A lysine projects from a loop of betaproteobacterial primosomal replication protein N, beside a strand surface that mixes nonpolar and charged side chains. This site was the target of an antibody Fv. Every structure and every change in binding described here was computed, not measured.

Target: MLTGKLLELAALRYTPAGIPALNFRIVHHSQQVEAGSPRLVECEMPALALGQTALLLAGAKPGDALRLTGFLAAKSLKSRTPVLHVNEIEFLEGIDHGI

Starting Fv: VH: EVQLVESGGGLVQPGGSLRLSCAASGFTFIFADIHWVRQAPGKGLEWVAYIDTFLREIYYADSVKGRFTISADTSKNTAYLQMNSLRAEDTAVYYCAREEENDVPEPGYGFGAAYWGQGTLVTVSS VL: DIQMTQSPSSLSASVGDRVTITCRASQSIDDALAWYQQKPGKAPKLLIYSASYLGSGVPSRFSGSRSGTDFTLTISSLQPEDFATYYCQQDVSTIVTFGQGTKVEIK

Here is the predicted structure of the unmutated complex.
Amino acid sequence: MLTGKLLELAALRYTPAGIPALNFRIVHHSQQVEAGSPRLVECEMPALALGQTALLLAGAKPGDALRLTGFLAAKSLKSRTPVLHVNEIEFLEGIDHGI
Amino acid sequence: EVQLVESGGGLVQPGGSLRLSCAASGFTFIFADIHWVRQAPGKGLEWVAYIDTFLREIYYADSVKGRFTISADTSKNTAYLQMNSLRAEDTAVYYCAREEENDVPEPGYGFGAAYWGQGTLVTVSS
Amino acid sequence: DIQMTQSPSSLSASVGDRVTITCRASQSIDDALAWYQQKPGKAPKLLIYSASYLGSGVPSRFSGSRSGTDFTLTISSLQPEDFATYYCQQDVSTIVTFGQGTKVEIK
């Protein structure tokens, strides 16, 4: 589970199998307690939405606050960069997504 | 539709420099991958370099590492290949190519470069 | 580096023949293999990706298969337009490599 703000959003596309797909980047900011000490956390995560989650996200805009649930996987065997594959999206702060 | 157009080829002396461009259209360049592939006259295909602007990854063939630099300017939808310290063996037609994006439900192995430019000729000769 | 060895280097065949081209990887590459067709003066064209999947708009007479590190491109019934050079290509590592090519000539 990752919360953050939508940073960059590609155009909606379709895979050869006809599945909606959308690549995006999310930025996470938080304050955490680690070993009893507070720390500020900032990171960016490349992400991929497939199917219904891609359609839902297609109406979103940069800056929208999101909660994402999914799994990490590499794009290919040669890549070491993890991508968040999104199973569930929740729009936060009362933002009305994609109508 | 995806289109790729190479430019910047020409005649250059050994030790010289040249910059190739790959102008792209029909996709969002911020989330794109571009390969450079070359073919010497009468020879086979040789991969040169790769950039993935989404994953922020860059790779080079050993034959060009340290001499060539791949880059992209997302505001211009253009990838570049800066070629320095050119040698006679760098003489080739240079293609840029982009893979079709595969989805997660299908096998995710191996790039398949579905889109190719027309190529631009680089000749390195005295 | 992973080497890709194609065989044969060239072949001649008649229209309607079944043509088989092989590509051997020097180590395991899973299904990370593509096949390309290139005609003189043209850019390469994708035929097969991920060892066995047909590229968009590619005729069904083309097929790809894998047995371990051996990969095969098959043209079930050779057509006049299939005169070309064929390349295999792997990208399981950070370095992409092509086979040396197979020239198909039609008698």

Numbering is sequential along each chain. Antibody residues carry VH or VL, and all others, including that lysine, Lys75, are the target's.

Round 1 combined VH p.Asp52His, VH p.Leu55Arg and VL p.Asp91Glu. The aspartates had formed salt bridges with Lys75 and Lys78 respectively, and the leucine lay against Pro46, Lys75 and Thr81. Predicted affinity trailed far behind the starting design's, and no reliable pose emerged. Removing an acid and adding a base near Lys75 was a plausible cause.

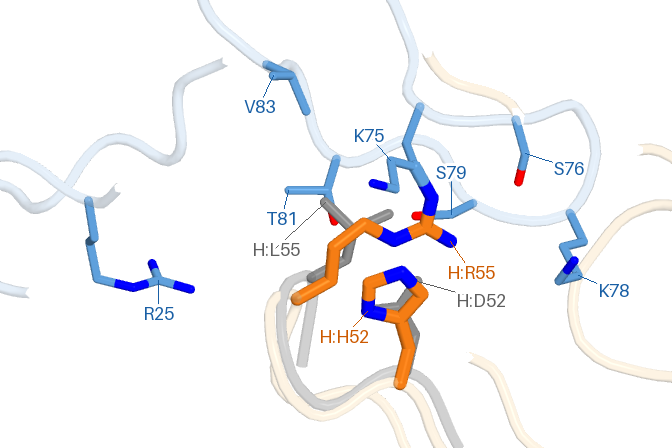
VH p.Leu55Arg and p.Asp52His near Lys75 and Thr81, with old side chains gray, new ones orange and target residues blue. In every panel, a dashed line is a polar contact in that particular model; a bond that most other predictions lack is treated as absent in the text.

Round 2 made VH p.Gly110Glu, at a CDR-H3 position with no steady contact. The variant ranked higher for predicted binding and became the working design. The glutamate only brushed Ser76, but VH Ile30 reached Glu8, and VH Thr53 and VH Asn102 gained backbone hydrogen bonds to Arg25 and Arg13. The benefit may have been indirect.

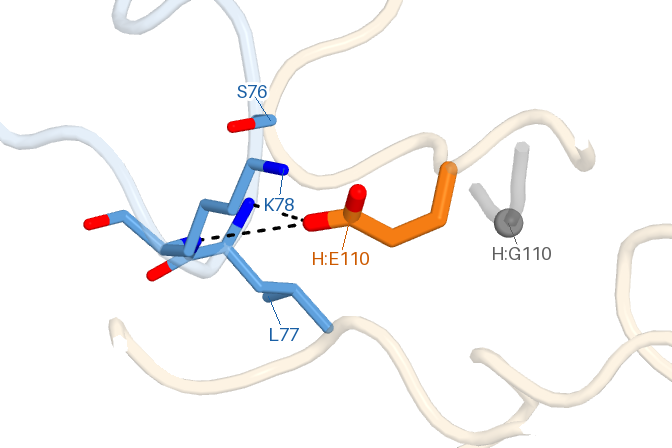
VH p.Gly110Glu with Ser76, Leu77 and Lys78.

Round 3 tried VH p.Phe54Asn, p.Asn102Gly and p.Glu110Asn. The phenylalanine had rested on Asn23, Pro46, Ala47 and Val83, with a backbone hydrogen bond to Arg25; the other two had bonded to Arg13 and brushed Ser76. Binding was expected to fall. VH Asn54 hydrogen-bonded to Arg25 but gave up the ring's packing, a likely cost, while VH Gly102 lost its bond and VH Asn110 had no steady partner.

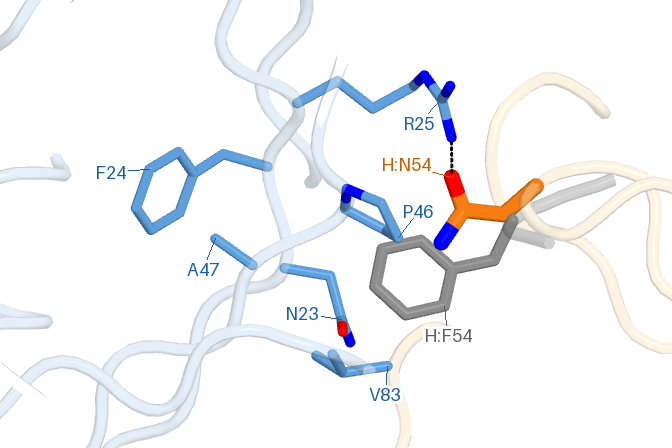
VH p.Phe54Asn with Asn23, Arg25, Pro46 and Val83.

Round 4 made VH p.Leu55Asp alone, replacing the leucine against Pro46, Lys75 and Thr81. The prediction flagged a large affinity loss, with no dependable pose. Despite the nearby lysine, this spot seemed to need nonpolar contact, and burying a carboxylate is costly.

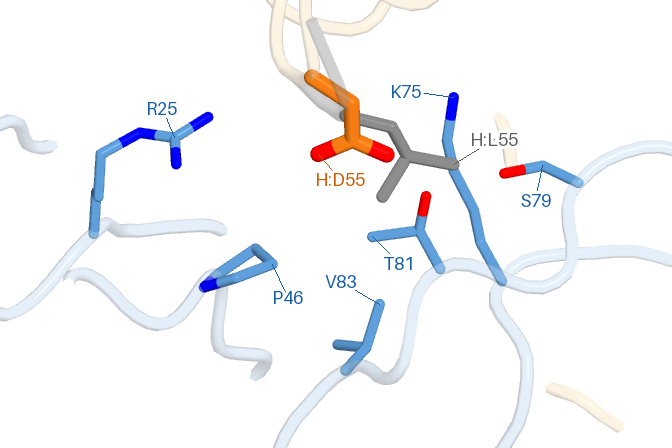
VH p.Leu55Asp with Pro46, Lys75 and Thr81.

Round 5 brought VH p.Phe54Trp, VH p.Gly108Tyr and VL p.Val92Tyr. The phenylalanine had covered the patch around Pro46, the glycine grazed Lys75, and the valine leaned on Leu77. Predicted affinity exceeded that of the working design, and all three were kept. VH Trp54 extended the packing to Leu48 and hydrogen-bonded to the backbone of Phe24 and Ala47. With both tyrosines making only glancing contact, the indole was the likeliest contributor, though it was not tested alone.

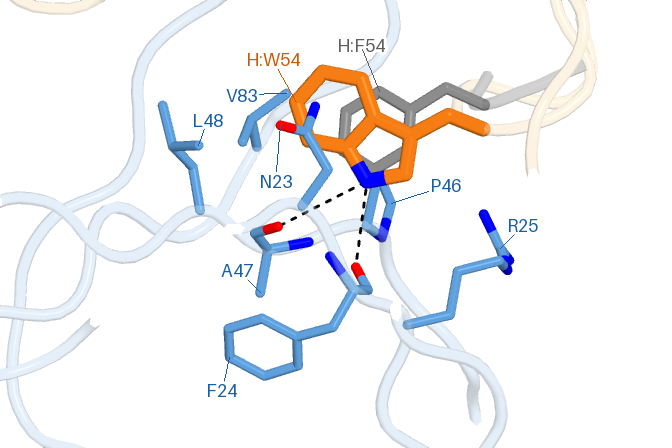
VH p.Phe54Trp with Phe24, Pro46, Ala47 and Leu48.

Round 6 made VH p.Pro107Leu, where the proline had no lasting contact. Against the working design, the variant ranked about equally for predicted binding and was set aside. The leucine found no partner either, which probably explained the indifference.

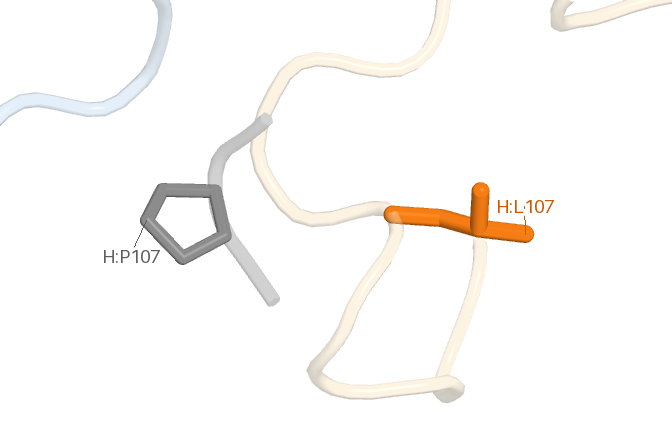
VH p.Pro107Leu, with the earlier binder superimposed on the new pose and no target residue close enough to draw.

Round 7 made VH p.Trp54Val, replacing the indole that spanned Asn23, Pro46, Leu48 and Val83. Binding was expected to fall sharply, and the complex could not be modelled with confidence. Being hydrophobic was apparently not enough here, since valine offers neither a ring's broad face nor a side-chain hydrogen bond donor.

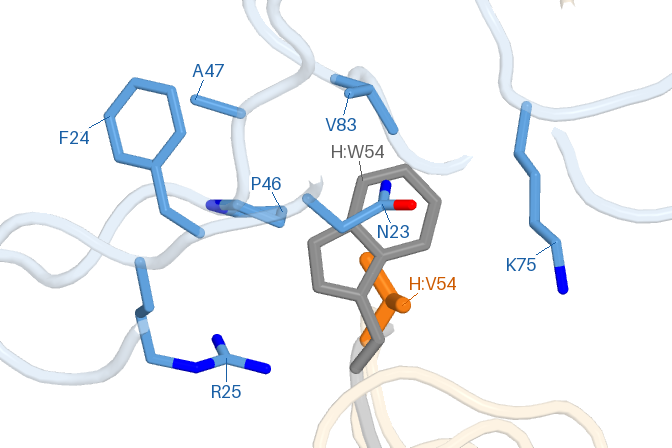
VH p.Trp54Val with Asn23, Pro46 and Val83.

Round 8 combined VH p.Leu55Phe, VH p.Arg56Gly and VL p.Asp30Tyr. The leucine had sat against Pro46, the arginine had paired with Glu44 while lying along Arg25, and the aspartate had skimmed Leu77. A large affinity loss was predicted, without a trustworthy pose. Crowding by the ring, loss of the salt bridge, or both could have been responsible.

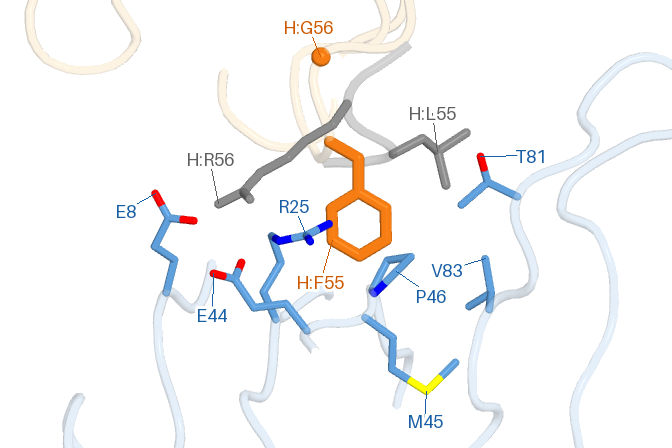
VH p.Leu55Phe and p.Arg56Gly, overlaid on the earlier pose, with Arg25, Glu44 and Pro46.

Round 9 tried VH p.Glu101Gln, p.Pro107Tyr and p.Tyr108Trp. The glutamate had formed a salt bridge with Arg13, the proline had no steady contact, and the tyrosine grazed Lys75 and Leu77. Predicted affinity roughly equalled that of the working design, which stayed. VH Gln101 made a backbone hydrogen bond to Arg13, perhaps compensating for the lost charge pair, and neither new ring engaged the target.

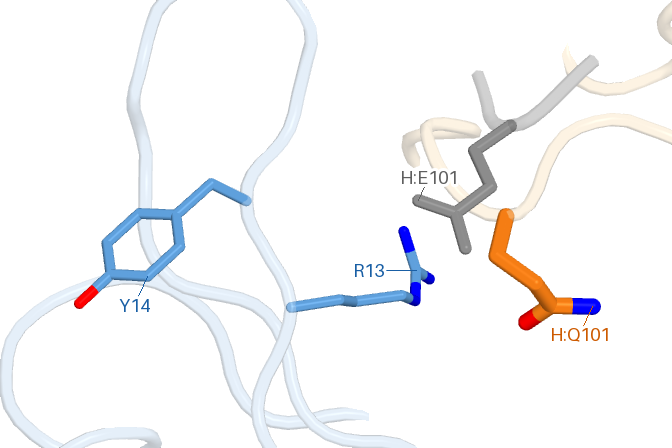
VH p.Glu101Gln with Arg13 and Tyr14.

Round 10 made VH p.Asn102Ser, at a residue then only lightly touching Arg13 and Thr15. The variant ranked about level for predicted binding and was not kept. Serine brushed Thr15 and Pro16, so one marginal polar contact seemed as good as another.

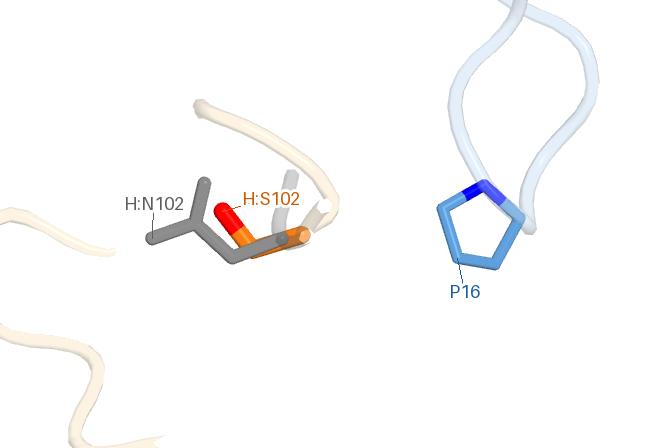
VH p.Asn102Ser beside Pro16.

Round 11 made VH p.Glu57Ser, shortening a side chain that hydrogen-bonded to Ser79 and Thr81. The model expected binding to fall. Serine scarcely reached Thr81 and both bonds disappeared, suggesting that this loop needed a polar partner with glutamate's reach.

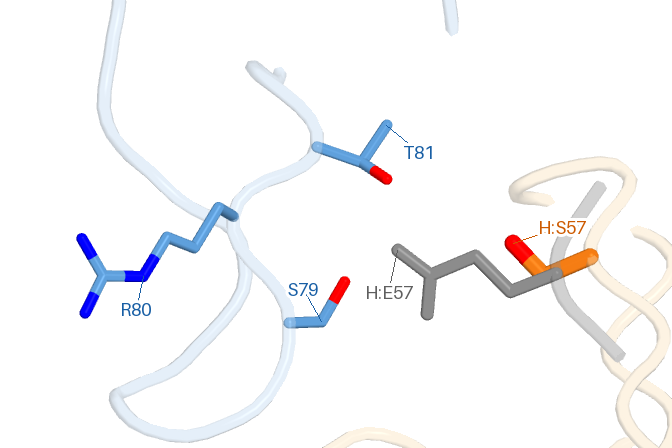
VH p.Glu57Ser with Ser79, Arg80 and Thr81.

Round 12 combined VH p.Ile30Glu, VH p.Phe31Lys and VL p.Ser93Arg. The isoleucine had rested on Ala10, the phenylalanine on Glu8, Ala10 and Asn23 through Arg25, and the serine faintly on Lys78. The prediction pointed to an affinity loss. VH Glu30 made little contact, VH Lys31 kept only Asn23 and approached Lys75, and VL Arg93 bonded to the Leu77 backbone but lay beside Arg80. Like charges and lost packing probably outweighed the new polar contacts.

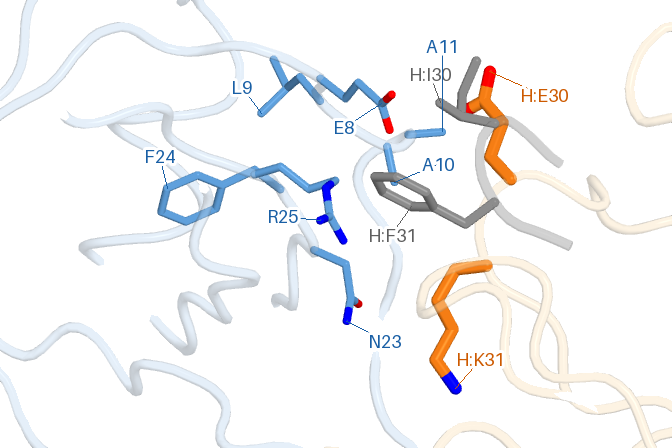
VH p.Phe31Lys and p.Ile30Glu with Glu8, Ala10 and Asn23.

Round 13 tried VH p.Trp54Leu, VH p.Pro105Ile and VL p.Asp91Glu. The tryptophan had covered the Pro46 patch, the proline grazed Leu50, and the aspartate paired with Lys78. Predicted affinity trailed that of the working design. VH Ile105 reached Thr15 and Ile19, and VL Glu91 kept the salt bridge, but VH Leu54 lay against only Pro46 and Lys75. This again suggested a preference for an aromatic ring there.

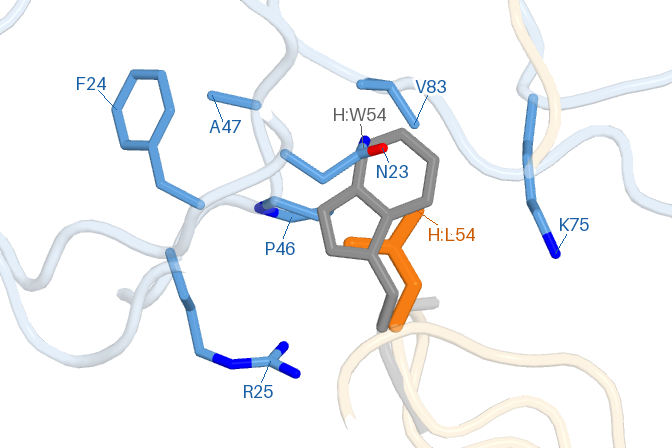
VH p.Trp54Leu with Asn23, Pro46 and Lys75.

Round 14 brought VH p.Ile30Ser, p.Val104Pro and p.Pro105Leu. The isoleucine had touched Ala10, the valine Leu48 and Leu50, and the proline just the edge of Leu50. The variant ranked higher for predicted binding and became the working design. VH Ser30 still met Ala10, VH Pro104 added Thr15 to the valine's contacts, and VH Leu105 settled against Ile19 and Leu50. Fuller coverage of this largely nonpolar surface was the probable reason.

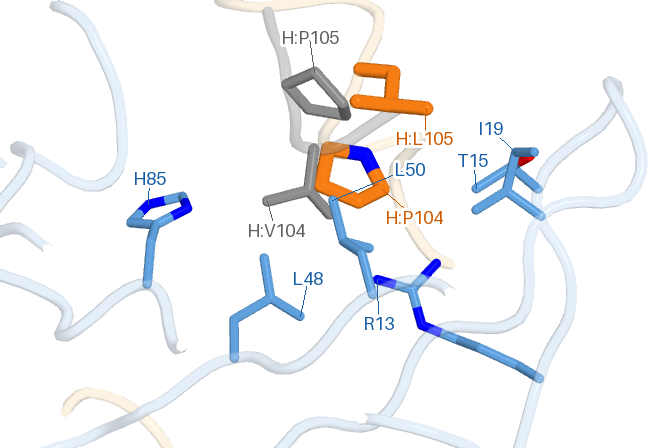
VH p.Val104Pro and p.Pro105Leu with Thr15, Ile19, Leu48 and Leu50.

Round 15 combined VH p.Asp33Glu, VH p.Leu55Val and VL p.Asp91Leu. The VH aspartate had no steady contact, the leucine lay on Pro46, Lys75 and Thr81, and the VL aspartate paired with Lys78. Binding was expected to rise, and all three were kept. The longer VH Glu33 formed a salt bridge with Lys75, as did VH Asp52, while VH Val55 preserved the leucine's contacts. VL Leu91 only grazed Lys78, which paired with VH Glu99 instead. Better charge pairing may have explained the gain.

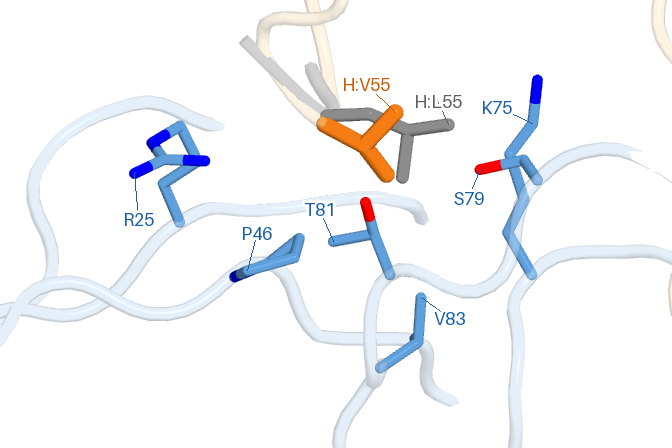
VH p.Leu55Val with Pro46, Lys75 and Thr81.

Round 16 made VH p.Phe31Val, removing the ring that lay across Glu8, Ala10 and Asn23 through Arg25. The prediction flagged an affinity loss. Valine retained only Ala10 and Asn23, and a new salt bridge from VH Arg56 to Glu8 apparently could not make up for the smaller footprint.

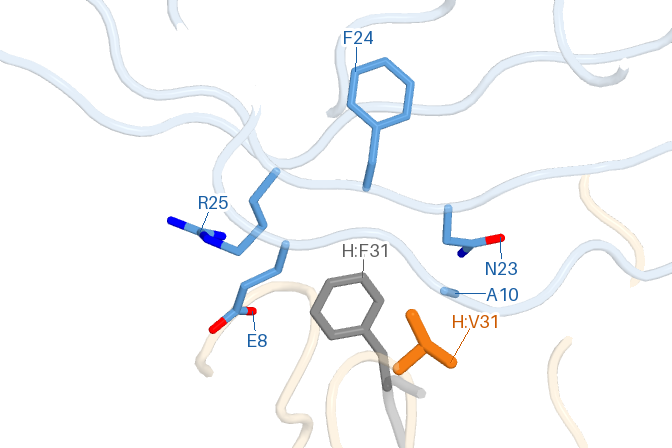
VH p.Phe31Val with Glu8, Ala10, Asn23 and Arg25.

The best design was therefore that of round 15, carrying the mutations from rounds 2, 5, 14 and 15. It ranked far above the start for predicted binding, with a confidently modelled interface.

Final Fv: VH: EVQLVESGGGLVQPGGSLRLSCAASGFTFSFAEIHWVRQAPGKGLEWVAYIDTWVREIYYADSVKGRFTISADTSKNTAYLQMNSLRAEDTAVYYCAREEENDPLEPYYEFGAAYWGQGTLVTVSS VL: DIQMTQSPSSLSASVGDRVTITCRASQSIDDALAWYQQKPGKAPKLLIYSASYLGSGVPSRFSGSRSGTDFTLTISSLQPEDFATYYCQQLYSTIVTFGQGTKVEIK

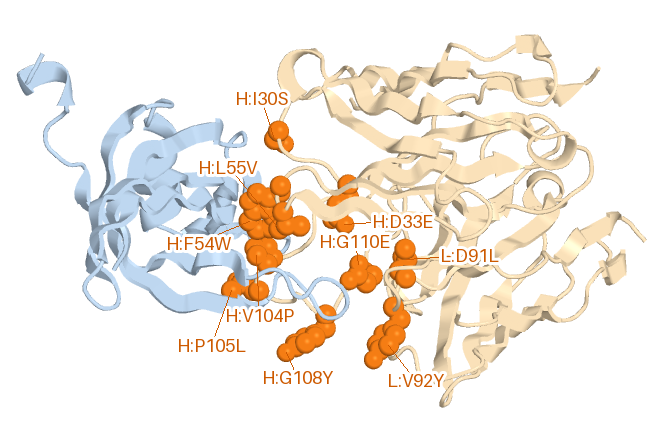
The final complex, with the target pale blue, the Fv pale orange and side chains that differ from the start as orange spheres.

The predictions favored aromatic rings on the strands around Asn23: phenylalanine at VH 31, and at VH 54 a tryptophan that could also hydrogen-bond to the target backbone. They favored a modest aliphatic side chain, leucine or valine, at VH 55, and nonpolar residues at VH 104 and 105 over Leu48 and Leu50.

The lysine-bearing loop was best served by acids: VH Glu33 and VH Asp52 for Lys75, VH Glu99 and VH Glu110 for Lys78, and the long VH Glu57 for Ser79 and Thr81. VH Arg56 paired with Glu44, though its value was never isolated, while VH 101, 102 and 107 tolerated the changes tried in rounds that left predicted binding level. The changes to avoid were replacing either ring with a non-aromatic residue, shortening VH Glu57, putting charge at VH 55 and, less certainly, adding bulk there or positive charge near Lys75 and Arg80.